The target is a DUF4325 domain-containing protein from Neisseriales, possibly represented by a single domain.

Target sequence: MVTISVASKVKEAYTYENGRTVFNAINNEFEKGNDVELSFDGFTVIPSSFANGCFVVLLEKYGFDRIKQNLKIIHSTKQINQMIKSRLEFENVRINQM

Starting nanobody, numbered sequentially along the chain: QVQLVESGGGLVQAGGSLRLSCAASGFTYRNAVFWWYRQAPGKEREWVAAIDINDGDTWYADSVKGRFTISRDNAKNTVYLQMNSLKPEDTAVYYCNVRAFDDDGGIDYYWGQGTQVTVSA

Computed backbone of the complex, before any changes:
């Protein structure tokens, strides 16, 4: 289990590109076979563009079950948790209906 | 309107090579991930390769790793799949798909019509 701080990777968590930076950190550990704890300490909200670059792309690559088992969100907020959960669940349905 | 058109499919002997193209017209998105899927008769559709056009990151299904290479030409809005060391089990209809991320956080999905790849023993 490796802990990654979002604040250590990006100054802001707004854009798709910010999300890609955090995605790359998570993906690097997943490719090593490590589970990830992702800390949102220092952030209170994230918009959907960030979630798209970070979590939706991760869902597309690994699938929903792998993310649920191997990615844990810590030091977070209700808004952040709800954005991640709702975005992943909504997009998982759309991807599986393809 | 966005349209994806695949080309380059055909009949090839095992061990041979093919290069697929996916031409995207009407495509103005800054952020997107292009995917190649395939579907063999009687099987579910499965992805084989992907490329993020923002940073050029690529990933592959284990069954094609080392044999297939996905690439892009941003000037032509075209994504390619170079398929080498083809095997009969690679026989399928190959589809291009894009997950395009608009600036307001929406996600749009587009599919091509597919191109047949047949690999003979």

All structures and changes in binding described here are computed predictions, not laboratory measurements.

## Variant 1: N31F

The N31F mutation replaces Asn31 in the binder's CDR1, which rests against target Tyr16. The variant ranks worse than the starting design, which remains the running best. No reliable complex emerges, possibly because a phenyl ring is too bulky for the space beside the tyrosine.

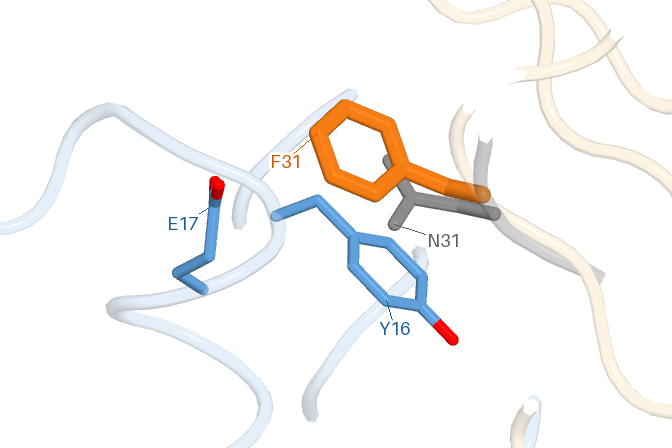
N31F near target Tyr16 and Glu17, with the old side chain gray, the new one orange and target residues blue. Throughout, dashed lines are the polar contacts of just the one model drawn; the text follows the consensus of the predictions, so the two can differ.

## Variant 2: D52L

Binder Asp52, in CDR2, hydrogen-bonds to target Tyr16 and lies against Arg20, forming a salt bridge. With D52L, predicted affinity is far lower and the binding mode is uncertain. Leucine resembles aspartate in shape but can make neither polar interaction, which suggests that the carboxylate is what matters.

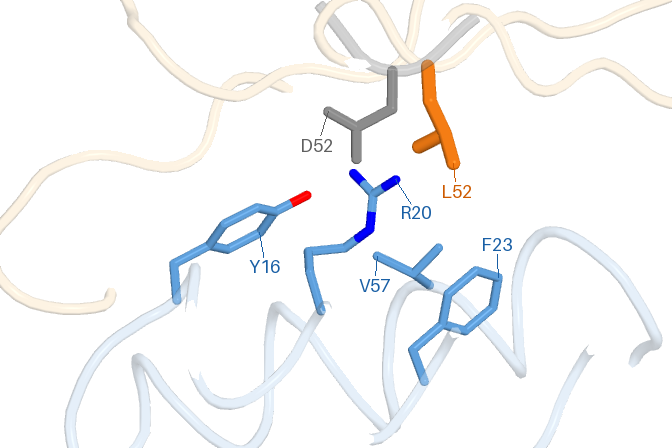
D52L with target Tyr16, Arg20, Phe23 and Val57.

## Variant 3: F101Q

F101Q alters the CDR3 phenylalanine that nestles among target Tyr16, Asn52, Val56 and Val57. This variant ranks far worse and cannot be placed with confidence. A flexible, polar glutamine probably covers this largely hydrophobic patch much less well than a ring.

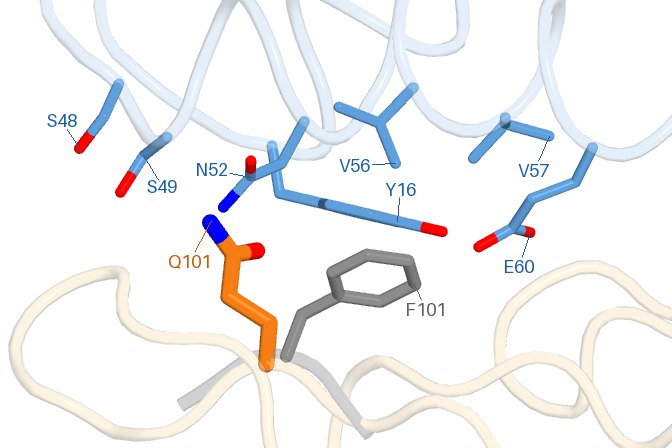
F101Q laid onto the earlier design's pose, near target Tyr16, Asn52, Val56 and Val57.

## Variant 4: N97D and F101D

Two CDR3 positions become aspartate: N97D, where the asparagine has no consistent target contact, and F101D, at the ring lying on target Tyr16, Asn52, Val56 and Val57. Predicted affinity is again far lower, with no dependable structure. The mutations are not separated, although burying a charge against valines would plausibly be costly, in keeping with the glutamine result.

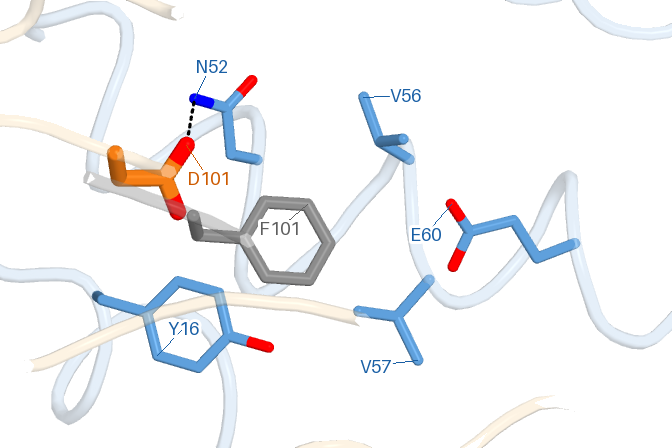
F101D with target Tyr16, Asn52, Val56, Val57 and Glu60.

## Variant 5: N54L and W59Y

In CDR2, N54L replaces an asparagine touching target Tyr16, and W59Y a tryptophan lying across target Val57 and Lys61. The pair ranks far worse, and its pose is unresolved. Tyrosine may cover too little of the valine and the lysine's aliphatic stem, but the leucine could equally be responsible.

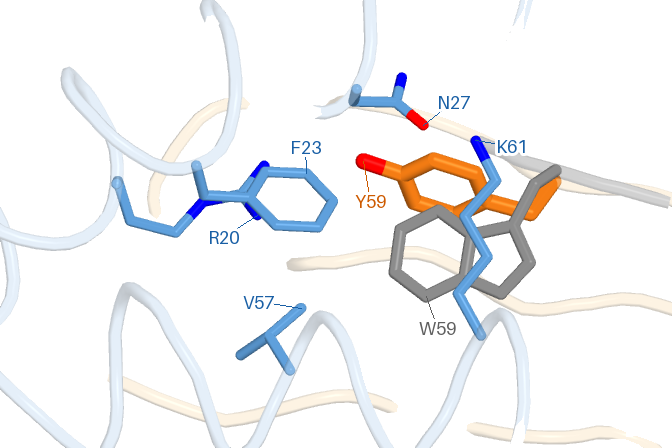
W59Y laid onto the earlier design's pose, near target Phe23, Val57 and Lys61.

## Variant 6: I107L

Binder Ile107, in CDR3, sits against target Asn52, Val56 and Glu91, and I107L exchanges it for its isomer. The result is a far lower predicted affinity and no trustworthy pose. Size and hydrophobicity are preserved, so branching at the β-carbon may matter, either for fit or for the loop's conformation.

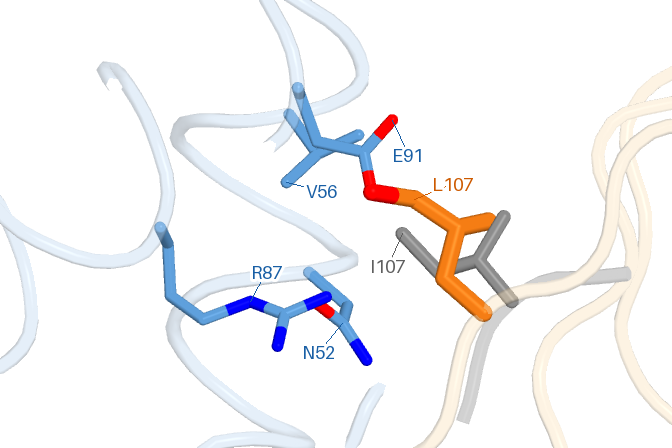
I107L with target Asn52, Val56, Arg87 and Glu91.

## Variant 7: W59F and G106N

W59F changes the CDR2 tryptophan on target Val57 and Lys61, while G106N adds a side chain to a CDR3 glycine that only grazes target Asn52. The variant ranks far worse, leaving the starting design as the running best. The complex is too uncertain to interpret. Both variants with a smaller ring at binder position 59 fare poorly, hinting that the indole is needed, though each carries a second mutation.

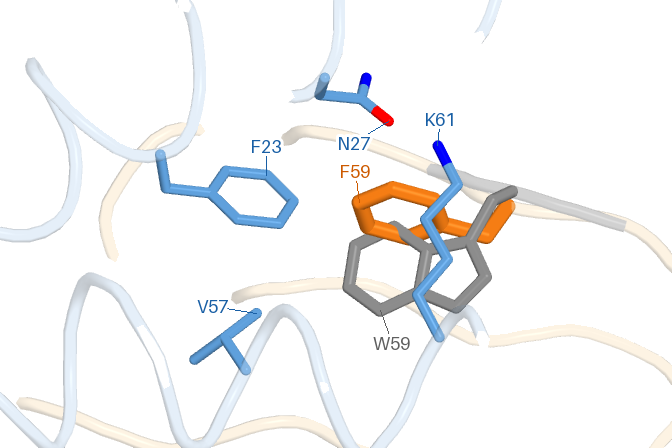
W59F laid onto the earlier design's pose, near target Phe23, Val57 and Lys61.

## Variant 8: I107V and Y109R

I107V shortens the CDR3 isoleucine that contacts target Asn52, Val56 and Glu91. Y109R replaces a nearby tyrosine that hydrogen-bonds to target Glu91 and leans on Arg94. Predicted affinity is higher, and both mutations enter the running best.

Binder Val107 keeps the contact with Glu91 and makes a backbone hydrogen bond to Arg94. Binder Arg109 rests on target Ile95 and hydrogen-bonds to the backbone of Arg94, Ile95 and Gln97, while framework Trp111 also gains a bond to the Gln97 backbone. Arginine plausibly suits the carbonyls exposed at the end of this helix, and valine retains β-branching, but neither mutation can be credited alone.

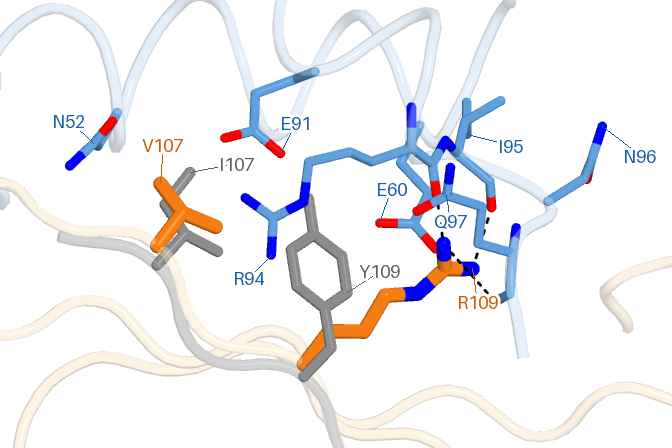
Y109R and I107V with target Glu91, Arg94, Ile95 and Gln97.

## Variant 9: G106F and R109Y

G106F puts a ring on the binder glycine that brushes target Asn52. R109Y restores tyrosine in place of the arginine bonded to the backbone of target Arg94, Ile95 and Gln97. This combination ranks far worse than the running best and yields no convincing complex. Tyrosine is unlikely to reproduce the arginine's hydrogen bonds, but the starting design accommodates it, so the phenylalanine or the pairing with binder Val107 may contribute.

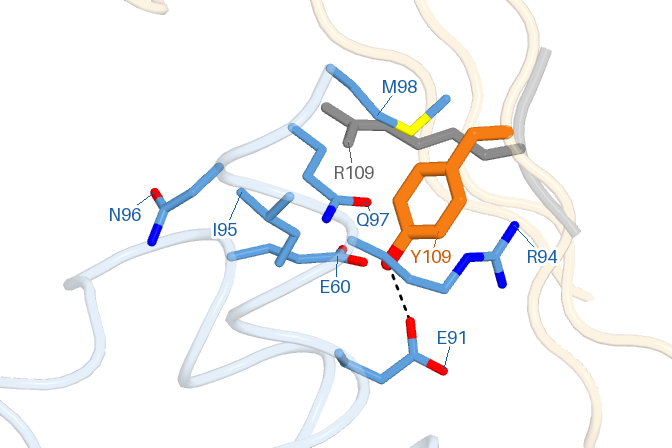
R109Y with target Glu91, Arg94, Ile95 and Gln97.

## Variant 10: G105N

In the running best, CDR3 Gly105 makes backbone hydrogen bonds to target Asn52 and Arg87. The G105N mutation leaves predicted affinity far lower and the pose in doubt. A side chain may obstruct this close approach, or disfavor a backbone conformation that glycine adopts easily.

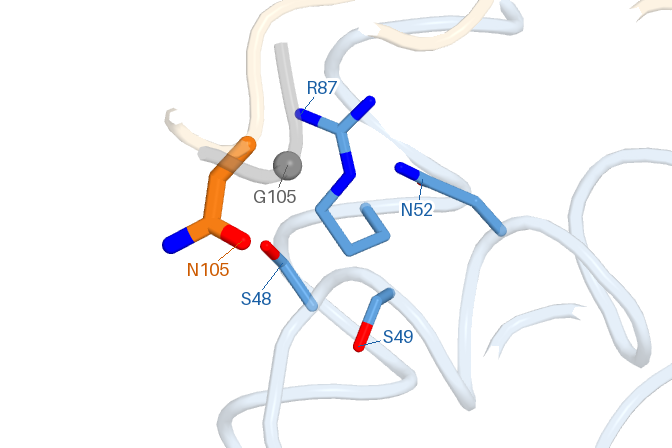
G105N with target Ser48, Ser49, Asn52 and Arg87.

## Variant 11: N97L and R109D

N97L changes a binder asparagine now in slight contact with target Glu60, and R109D reverses the charge of the arginine that engages the backbone of target Arg94, Ile95 and Gln97. The variant ranks far worse, with no reliable placement. Aspartate cannot donate hydrogen bonds to carbonyls and may be repelled by target Glu60 and Glu91, although the leucine's share is unknown.

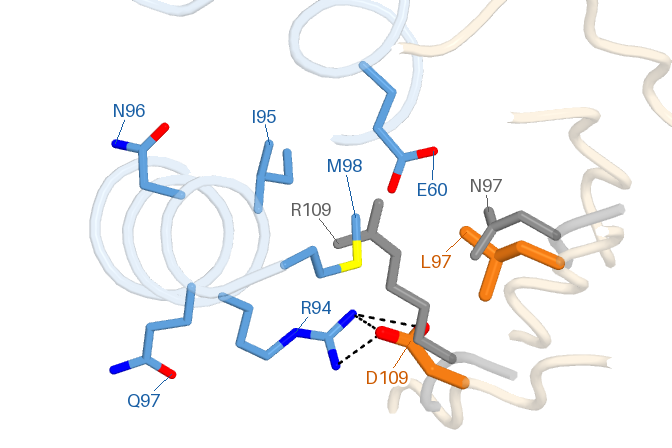
R109D and N97L with target Glu60, Arg94, Ile95 and Gln97.

## Variant 12: D57M

D57M removes the salt bridge between CDR2 Asp57 and target Arg20. Predicted affinity is essentially unchanged, and the mutation is not carried forward. The methionine settles against target Asn24, while binder Arg109 loses its contacts with Ile95. The new packing may offset these losses, or this salt bridge may simply matter little while binder Asp52 and Asp55 still pair with Arg20.

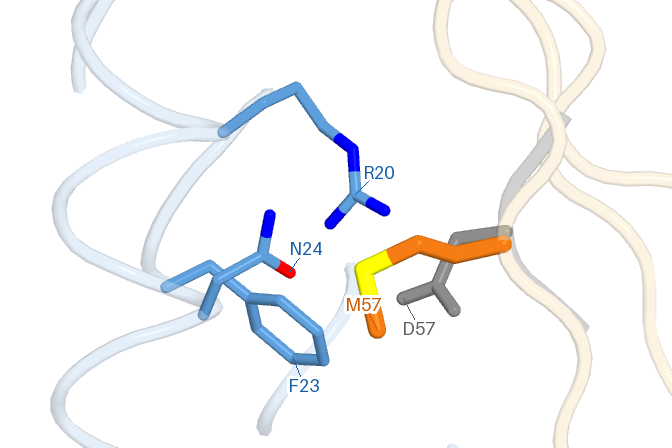
D57M with target Arg20, Phe23 and Asn24.

## Variant 13: D55Q

Binder Asp55, also in CDR2, forms its own salt bridge with target Arg20, and D55Q makes it neutral and longer. The variant ranks better and becomes the running best. The glutamine lies against Arg20, and binder Asn54 loses contact with target Tyr16. These contacts do not clearly explain the gain, though removing a charge may ease repulsion among the loop's clustered aspartates.

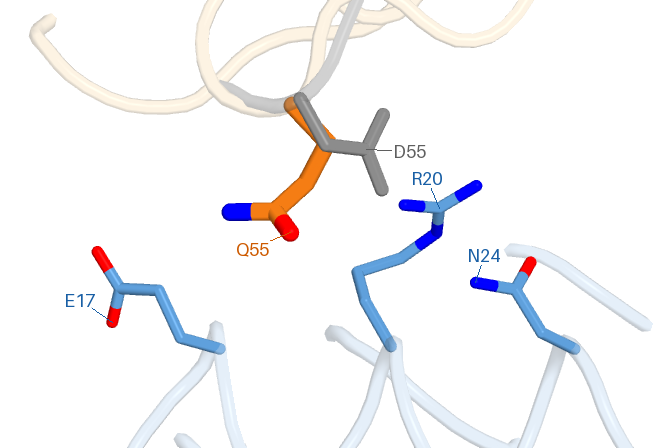
D55Q with target Glu17, Arg20 and Asn24.

## Variant 14: R99T

R99T shortens CDR3 Arg99, which lies against target Glu60, forms a salt bridge with it and hydrogen-bonds to the Ile95 backbone. Predicted affinity is far higher, and the mutation joins the running best.

The threonine still touches Glu60 and now hydrogen-bonds to it. Binder Arg109 stops packing against target Arg94, and binder Trp111 loses its bond to Gln97. In this design, however, Arg109 forms salt bridges with target Glu60 and Glu91. One reading is that the two binder arginines crowd the same region, and that threonine satisfies Glu60 while leaving room for the remaining one.

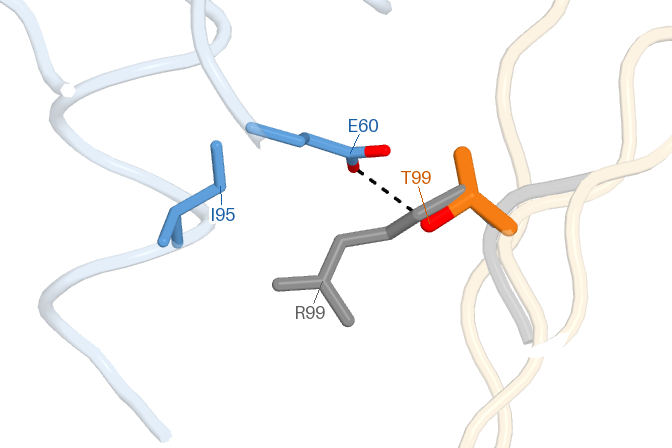
R99T with target Glu60 and Ile95.

## Variant 15: G106H

G106H introduces an imidazole at the CDR3 glycine that skims target Asn52. The variant ranks about level with the running best and is not retained. Histidine makes the same marginal contact, so it probably points away from the target. Glycine is thus not essential here, although this does not establish that the earlier asparagine and phenylalanine are harmless.

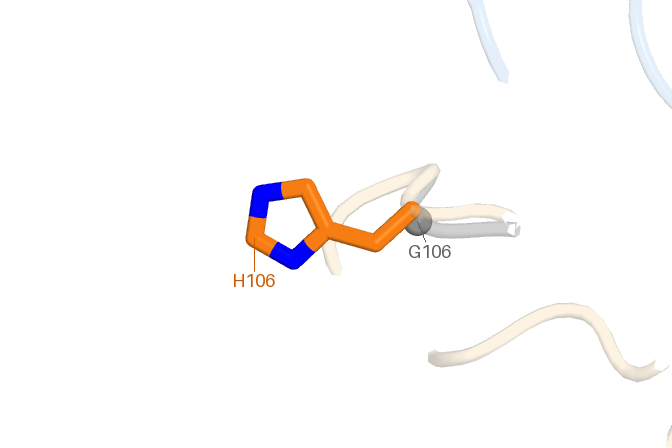
G106H, with no target residue close enough to be drawn.

## Variant 16: W35L

Binder Trp35, in CDR1, lies against target Glu60 and Lys61. Under W35L, predicted affinity is far lower and no clear binding mode remains. Leucine is hydrophobic too, but probably lacks the broad, flat face needed to cover the stems of these long side chains.

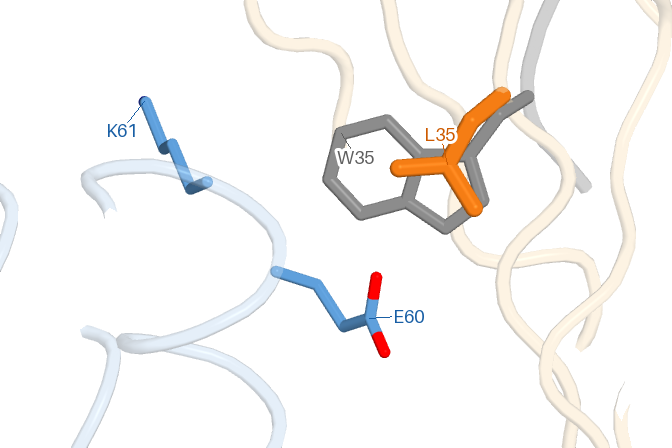
W35L with target Glu60 and Lys61.

## Variant 17: R109N

R109N replaces the binder arginine that now bridges target Glu60 and Glu91 and rests on Ile95, close to the like-charged Arg94. It ranks far worse, and the complex is poorly defined. Asparagine would remove any repulsion from Arg94, but seems to lack the reach and charge to engage the glutamates. As a single mutation, it supports the importance of arginine in this design.

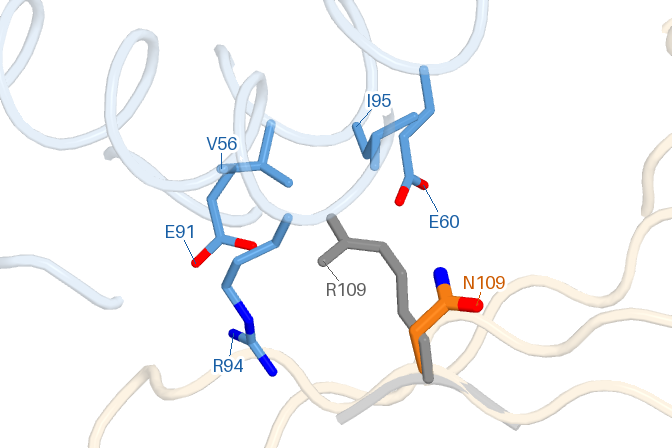
R109N laid onto the earlier design's pose, near target Glu60, Glu91, Arg94 and Ile95.

## Variant 18: R30H

R30H alters a CDR1 arginine that makes only glancing contact with target Glu17. There is no appreciable change in predicted affinity, and the running best stands. The histidine has no persistent target contact, suggesting that this position is peripheral.

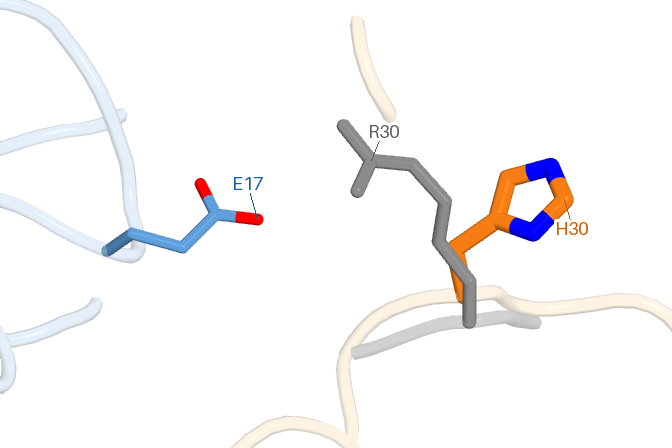
R30H beside target Glu17.

## The final design and the target's preferences

The best design overall is variant 14, which carries D55Q, R99T, I107V and Y109R. It ranks far better than the starting design, and its interface is predicted with confidence.

Final sequence: QVQLVESGGGLVQAGGSLRLSCAASGFTYRNAVFWWYRQAPGKEREWVAAIDINQGDTWYADSVKGRFTISRDNAKNTVYLQMNSLKPEDTAVYYCNVTAFDDDGGVDRYWGQGTQVTVSA

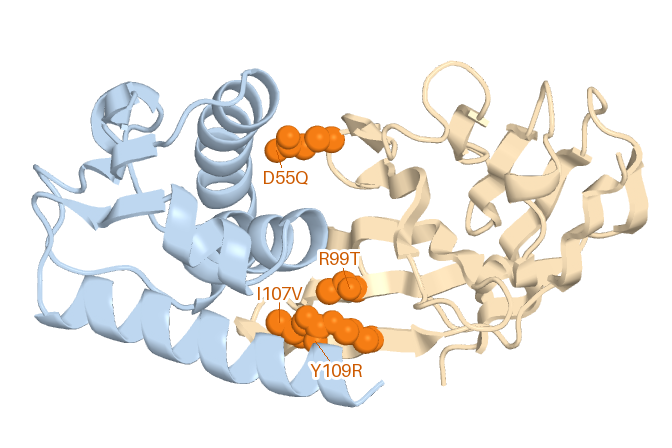
The final complex, with the target pale blue, the binder pale orange and side chains that differ from the start as orange spheres.

The predictions favor large aromatic residues at the center of this mostly helical site. Binder Phe101 covers target Tyr16, Asn52, Val56 and Val57, and Trp35 covers Glu60 and Lys61. Binder Trp59 spans target Arg20, Phe23, Val57 and Lys61, though the evidence for it comes only from paired mutations.

Charge is favored at particular positions. Target Tyr16 and Arg20 call for a carboxylate at binder position 52, whereas neutral residues are preferred at 55 and tolerated at 57. Target Glu60 and Glu91 are best served by arginine at binder position 109, with a small hydrogen-bonding threonine at 99. CDR3 also appears to need glycine at 105, against target Asn52, and a β-branched residue at 107, against target Glu91.

The changes to avoid in the binder, on these predictions, are polar replacements for Phe101, smaller residues for the interface tryptophans, loss of the Asp52 carboxylate, a bulky ring at 31, a side chain at 105, leucine at 107, and short neutral or acidic residues at 109.